How does a protein grip a surface that is part oily and part charged? This site, on a TusA family sulfurtransferase from Natrialbaceae, places helical leucine, isoleucine and tryptophan side chains among acidic residues and a lysine. A binder must cover the nonpolar parts without stranding charges away from water.

The target sequence: MTDARNPDVTIDSRDASCPGPLIDLIGKVKGLDAGTVVELQPTERNSTTDVPEWLEEAGYDLVDIEERNEYWSIYLEVN

The starting binder, a nanobody: EVQLQASGGGFVQPGGSLRLSCAASGATFDNSAMGWFRQAPGKEREFVSAIFSGLPRPHYYADSVKGRFTISRDNSKNTVYLQMNSLRAEDTATYYCAWIPYGPDPDEESYWGQGTQVTVSS

Predicted structure:
Amino acid sequence: MTDARNPDVTIDSRDASCPGPLIDLIGKVKGLDAGTVVELQPTERNSTTDVPEWLEEAGYDLVDIEERNEYWSIYLEVN
Amino acid sequence: EVQLQASGGGFVQPGGSLRLSCAASGATFDNSAMGWFRQAPGKEREFVSAIFSGLPRPHYYADSVKGRFTISRDNSKNTVYLQMNSLRAEDTATYYCAWIPYGPDPDEESYWGQGTQVTVSS
């Protein structure tokens, strides 16, 4: 059941409430090279809808969303 | 150049209300978030509320202000408002408006206003 996406960068937002995970993502992704795979780890279900919506608006690629025991892993690629 | 002018702070008794305004120039709401952070002396800056462009759920609030504060915007004036009701002493802080762009341009930076003081005291 383990998803081995092998991200280049992991952003741990497990103790942040919305919109903290999205703000952390926005701050980190601007400095990353095209092709970088980022994992974001929110604990609130709302992030699993808000982050993909933002990715589409901002033009980044959603790779995958995996539900873990007490958080989600959202994978995206910088293009 | 982006400029953010925050206003509307002041003294108010507990239970009172204030409305903050943040007028932006040189920035647009497209592909960005605008919102409010606050900082009390000796404490770290904390998130209060924000509006995100392009999201189906665009309004966000810190847990400590939910149900008491309401964020809104007026695109014709390029201005974001924070209506603060049921104010408490712990809401005392300098409130900063922020513009946080999130388009793909890596050189586009966030901007912060100079802040407006909110003091809640009996």

Every structure and binding effect here is computed, and none comes from experiment. Numbering is sequential along each chain, not by an antibody scheme. All replacements are in the binder, and each variant is compared with the parent sequence, the best design so far.

What does Y102R do in CDR3, when the starting design has no reliable placement and so no contacts to assign?

Prediction: It weakens binding. The variant also fails to dock convincingly, leaving no contacts to explain why.

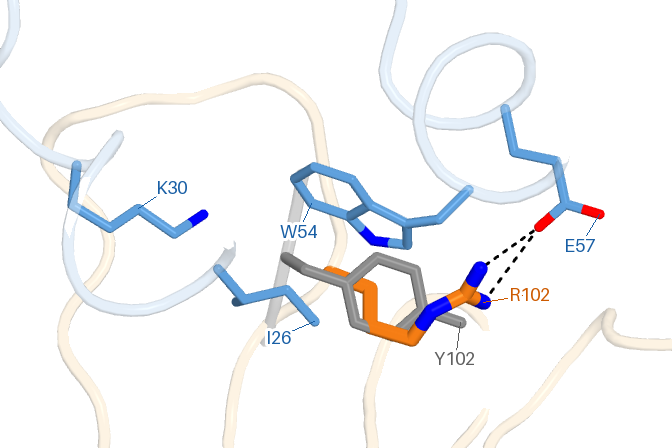
Y102R near target I26, K30, W54 and E57, with the old side chain gray, the new one orange and target residues blue. Only one of the repeated predictions is pictured each time, with dashes for its possible hydrogen bonds; only those that persist from model to model count as bonds in the text.

What about N31Q/Y102R, which also lengthens a CDR1 amide whose partners are unknown?

Prediction: The pair comes out behind. Placement remains uncertain, and the glutamine's own effect is unclear.

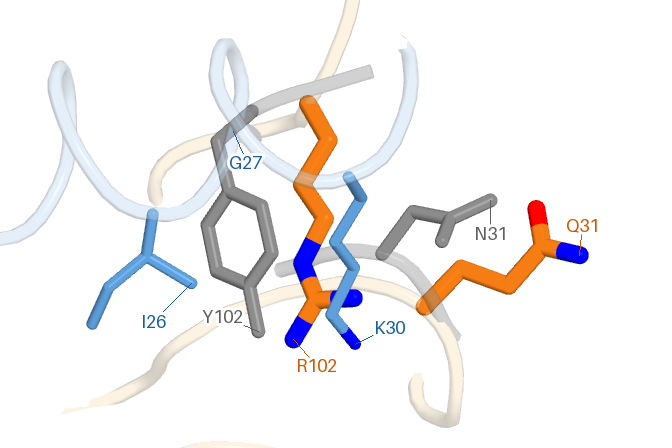
N31Q/Y102R near target I26, G27 and K30, with the old binder laid onto the new pose.

How does P56R fare, replacing a CDR2 proline that likewise has no established contacts?

Prediction: It strengthens binding and becomes the parent sequence. R56 lies against target E53 and hydrogen-bonds to it through the backbone. Losing the proline ring frees a backbone NH, and positive charge suits an acidic neighborhood; either may help.

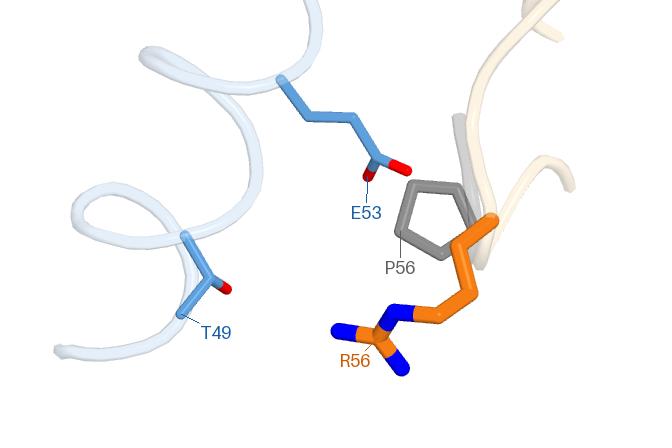
P56R beside target T49 and E53.

What follows from R57K/E108G? Binder R57 rests on target N46 and forms a salt bridge with target D50, while E108 in CDR3 grazes target K30.

Prediction: The pair comes out ahead and is carried forward. K57 has no lasting contact, but G108 makes a backbone hydrogen bond to K30. That bond may offset the lost salt bridge, though neither replacement is tested alone.

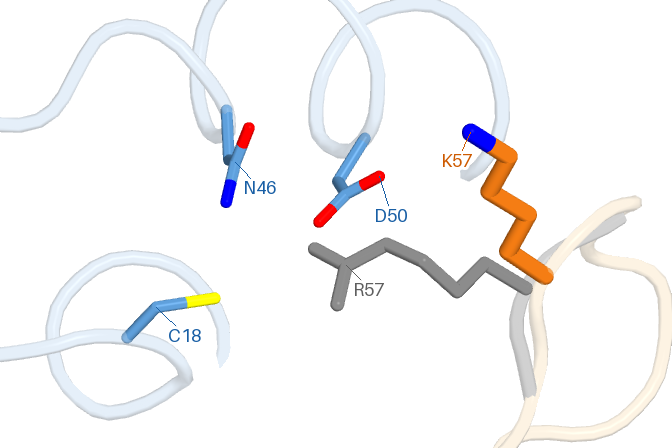
R57K with target C18, N46 and D50.

What happens with Y102F, now that the tyrosine sits against target I26, W54, E57 and A58?

Prediction: Binding weakens sharply, and the binder loses its defined placement. Only a hydroxyl is removed, so that polar tip probably matters on this mixed surface, although no specific hydrogen bond accounts for it.

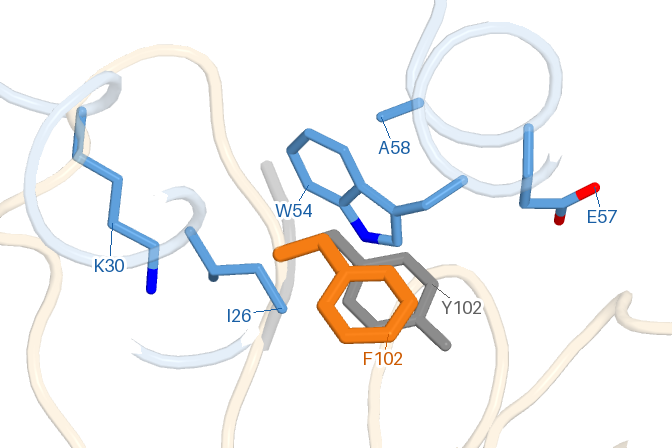
Y102F, laid onto the earlier pose, with target I26, K30, W54, E57 and A58.

Where does E109Y/S110I lead? In CDR3, E109 brushes target K30 and S110 has no regular partner.

Prediction: It comes out behind. Y109 still only brushes K30, I110 stays unengaged, and binder N31 loses its hydrogen bond to the backbone of target E57. The added bulk seems to buy no packing.

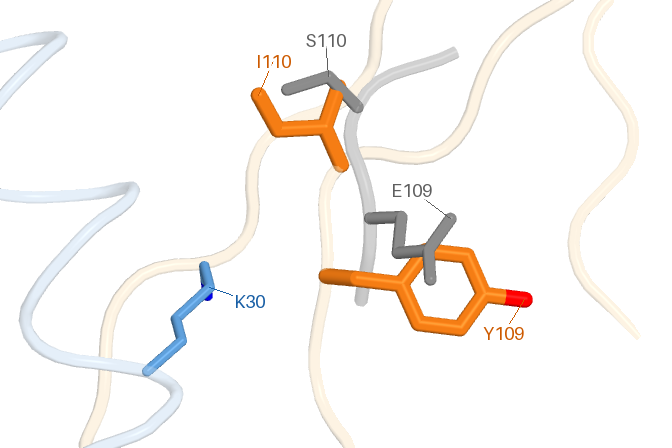
E109Y/S110I near target K30.

What does N31I do on its own, replacing the asparagine bonded to the backbone of target E57?

Prediction: It weakens binding greatly, leaving no trustworthy pose. Isoleucine's side chain cannot hydrogen-bond, so this parent may rely on the amide as an anchor.

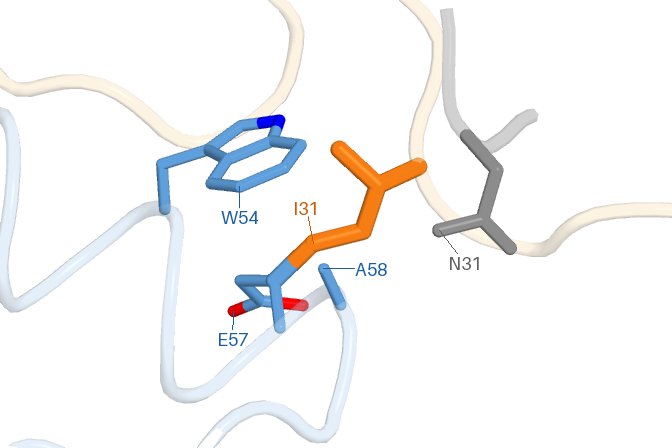
N31I near target W54, E57 and A58.

And N31I/G108E/E109Y, which alters that same asparagine, the glycine bonded to target K30 and the glutamate skimming it?

Prediction: The variant falls far behind, with no settled placement. N31I alone does comparable harm, so we learn little about the other two.

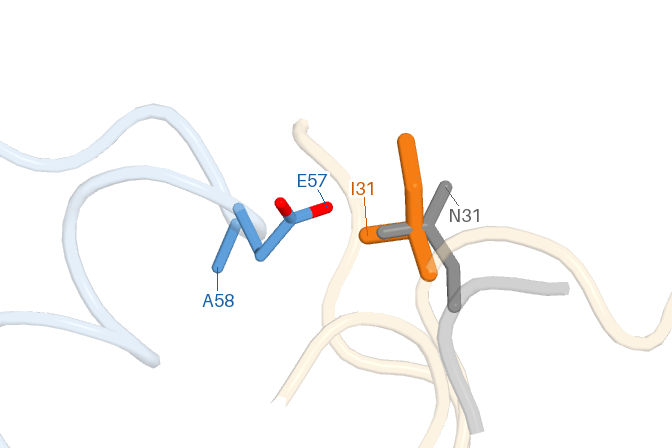
N31I, from the triple variant, beside target E57 and A58.

What of E109Y by itself, at the position lightly touching target K30?

Prediction: Binding weakens greatly and docking becomes uncertain. So slight a contact hardly explains this, though losing negative charge near the lysine might contribute.

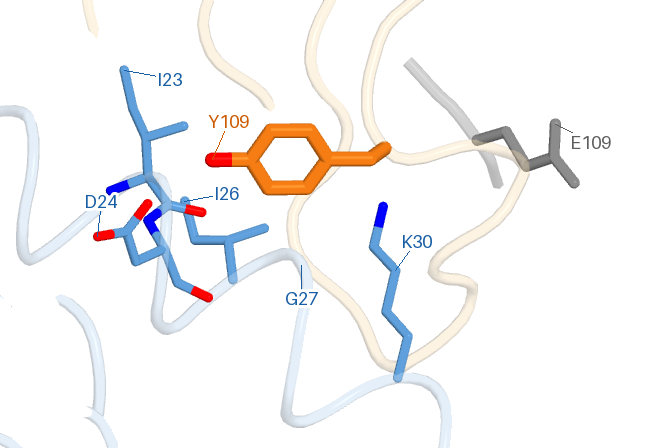
E109Y, laid onto the earlier pose, near target I23, D24, I26, G27 and K30.

How does S53R/I100V turn out? S53 in CDR2 just reaches target E57, and I100 in CDR3 just reaches target I26.

Prediction: It lands far behind, without a dependable pose. Arginine may crowd the interface, or valine may be too short for I26; the pair cannot tell us which.

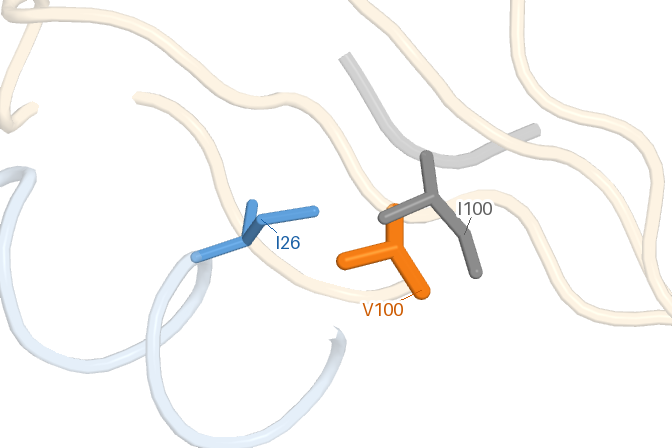
I100V beside target I26.

What does R56I do to the position that lies against target E53 and bonds to it through the backbone?

Prediction: It weakens binding. The binder docks differently, with I56 making its packing contact and backbone hydrogen bond to target E57 instead. Isoleucine also has a backbone NH, so arginine's advantage probably involves its length or charge.

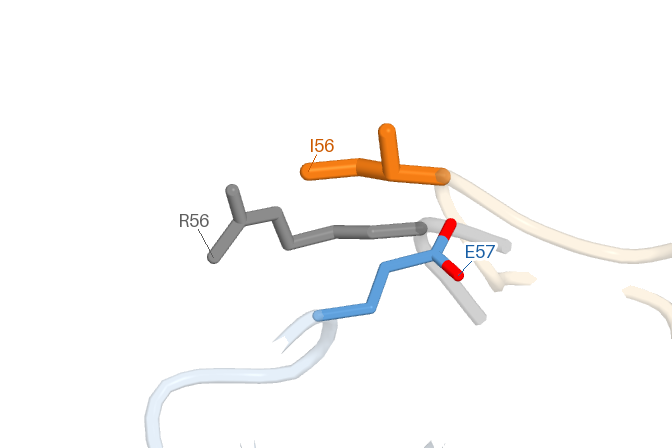
R56I with target E57, the old binder laid onto the new pose.

What comes of three tyrosines, F52Y/G54Y/G103Y? F52 in CDR2 covers target P19, L22 and I26, while G54 and G103 skim target E57 and K30, respectively.

Prediction: The variant comes out far behind and finds no clear placement. Rings may not fit where the glycines sit, or a hydroxyl may be unwelcome on the oily patch, but none is isolated.

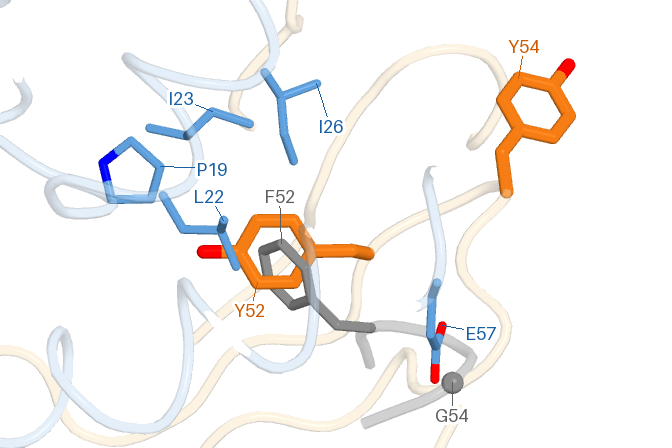
F52Y/G54Y with target P19, L22, I23, I26 and E57.

What is the effect of P101G, where the CDR3 proline hydrogen-bonds through its backbone to target K30?

Prediction: Binding weakens, and the pose is no longer secure. Glycine keeps the backbone carbonyl, so the ring's likely role is holding the loop in shape.

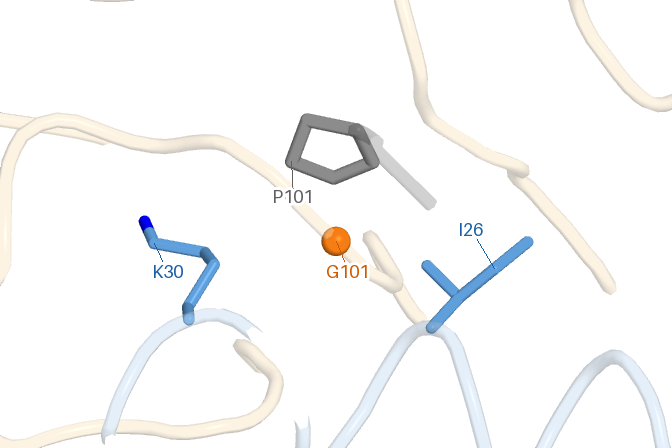
P101G near target I26 and K30.

How does one added methyl, G108A, affect the glycine whose backbone bonds to target K30?

Prediction: It weakens binding severely, and no convincing pose remains. The methyl may disturb this local arrangement while offering the lysine nothing in return.

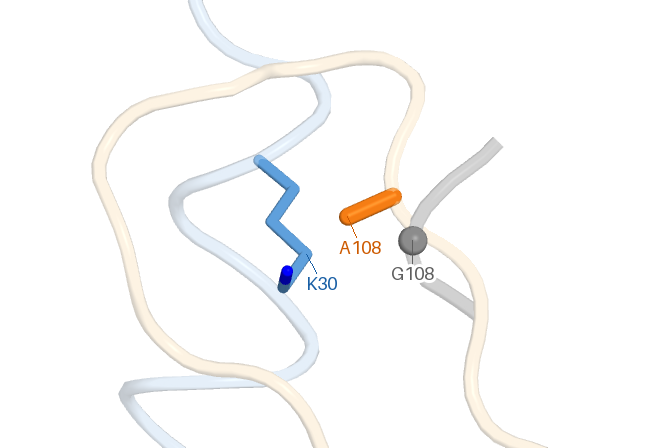
G108A beside target K30.

What changes with F52L, at the ring covering target P19, L22 and I26?

Prediction: Binding is about level, and the parent sequence stays. L52 meets target P19, L22 and I23 in a shifted pose. Binder Y60 gains packing on L22 but loses its hydrogen bond to target D50; binder N31 loses its bond to target E57, and R56 its packing on target E53. Either hydrophobic side chain apparently serves, with different compromises.

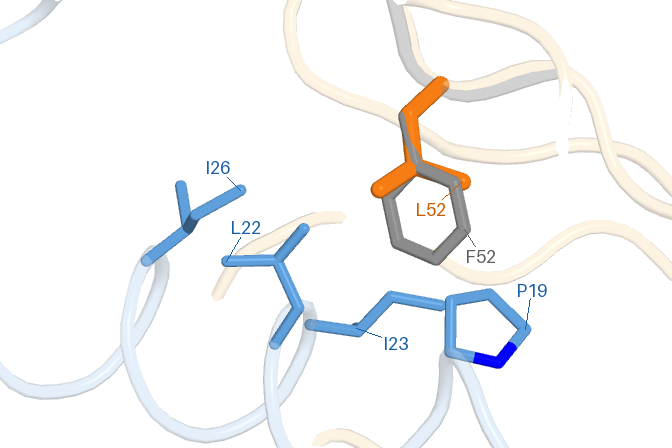
F52L with target P19, L22, I23 and I26, the old binder laid onto the new pose.

What about G108E/E109Y/S110I? G108 has its backbone bond to target K30, E109 grazes that lysine, and S110 has no steady partner.

Prediction: The trio comes out ahead and becomes the parent sequence. E108 touches K30 only lightly, Y109 settles against target G27, and I110 remains unengaged. Only the restored E108 separates this from E109Y/S110I, which falls behind, so the glutamate helps in this setting. Perhaps it replaces the negative charge removed at 109, which would also mean that 108 need not be small.

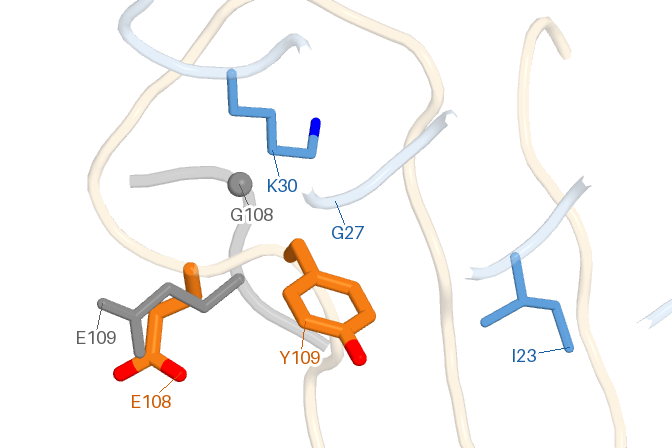
G108E/E109Y near target I23, G27 and K30.

What does Y109V do, shrinking the residue that rests on target G27?

Prediction: It strengthens binding and is kept. V109 nestles against target K30, where a compact branched side chain plausibly suits the lysine's hydrocarbon stem.

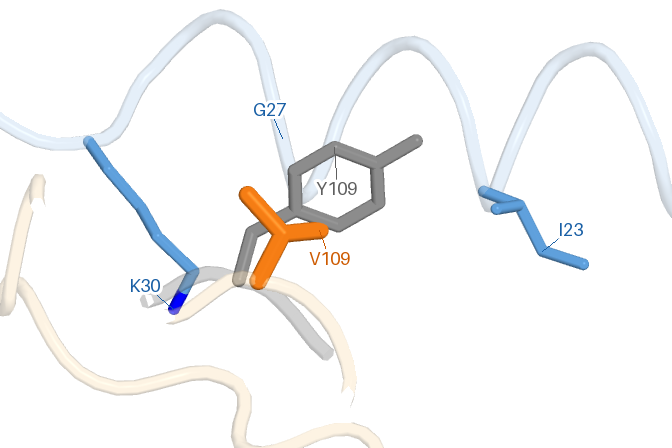
Y109V with target I23, G27 and K30.

This variant, P56R/R57K/E109V/S110I relative to the start, is the best overall. It comes out far ahead of the starting design in the prediction, with a confidently modelled interface.

Its sequence: EVQLQASGGGFVQPGGSLRLSCAASGATFDNSAMGWFRQAPGKEREFVSAIFSGLRKPHYYADSVKGRFTISRDNSKNTVYLQMNSLRAEDTATYYCAWIPYGPDPDEVIYWGQGTQVTVSS

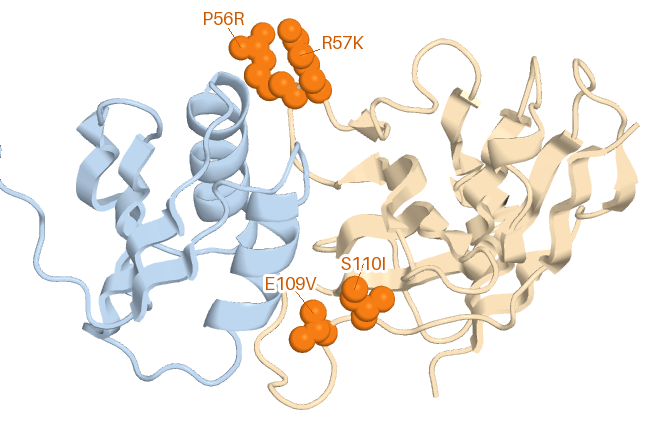
The whole final complex, target pale blue and binder pale orange, with side chains that differ from the start as orange spheres.

So what does this target want? The predictions favor hydrophobic cover for its P19, L22, I23 and I26, shared among binder F47, F52 and I100, with leucine an alternative at 52. Along the target's acidic stretch, they favor tyrosine at binder 102 against W54, E57 and A58, with binder L55 on E53 and W54, arginine at 56 beside E53, and binder Y60 hydrogen-bonded to D50. Around target K30, they favor backbone hydrogen bonds from binder P101 and G103, packing from P106 and a compact V109, and a glutamate kept nearby.

In the backgrounds tried, the predictions disfavor phenylalanine or arginine at binder 102, isoleucine at 31 or 56, glycine at 101 and alanine at 108. Positions 108 to 110 are best judged together, since a replacement that falls behind alone can come out ahead with different neighbors.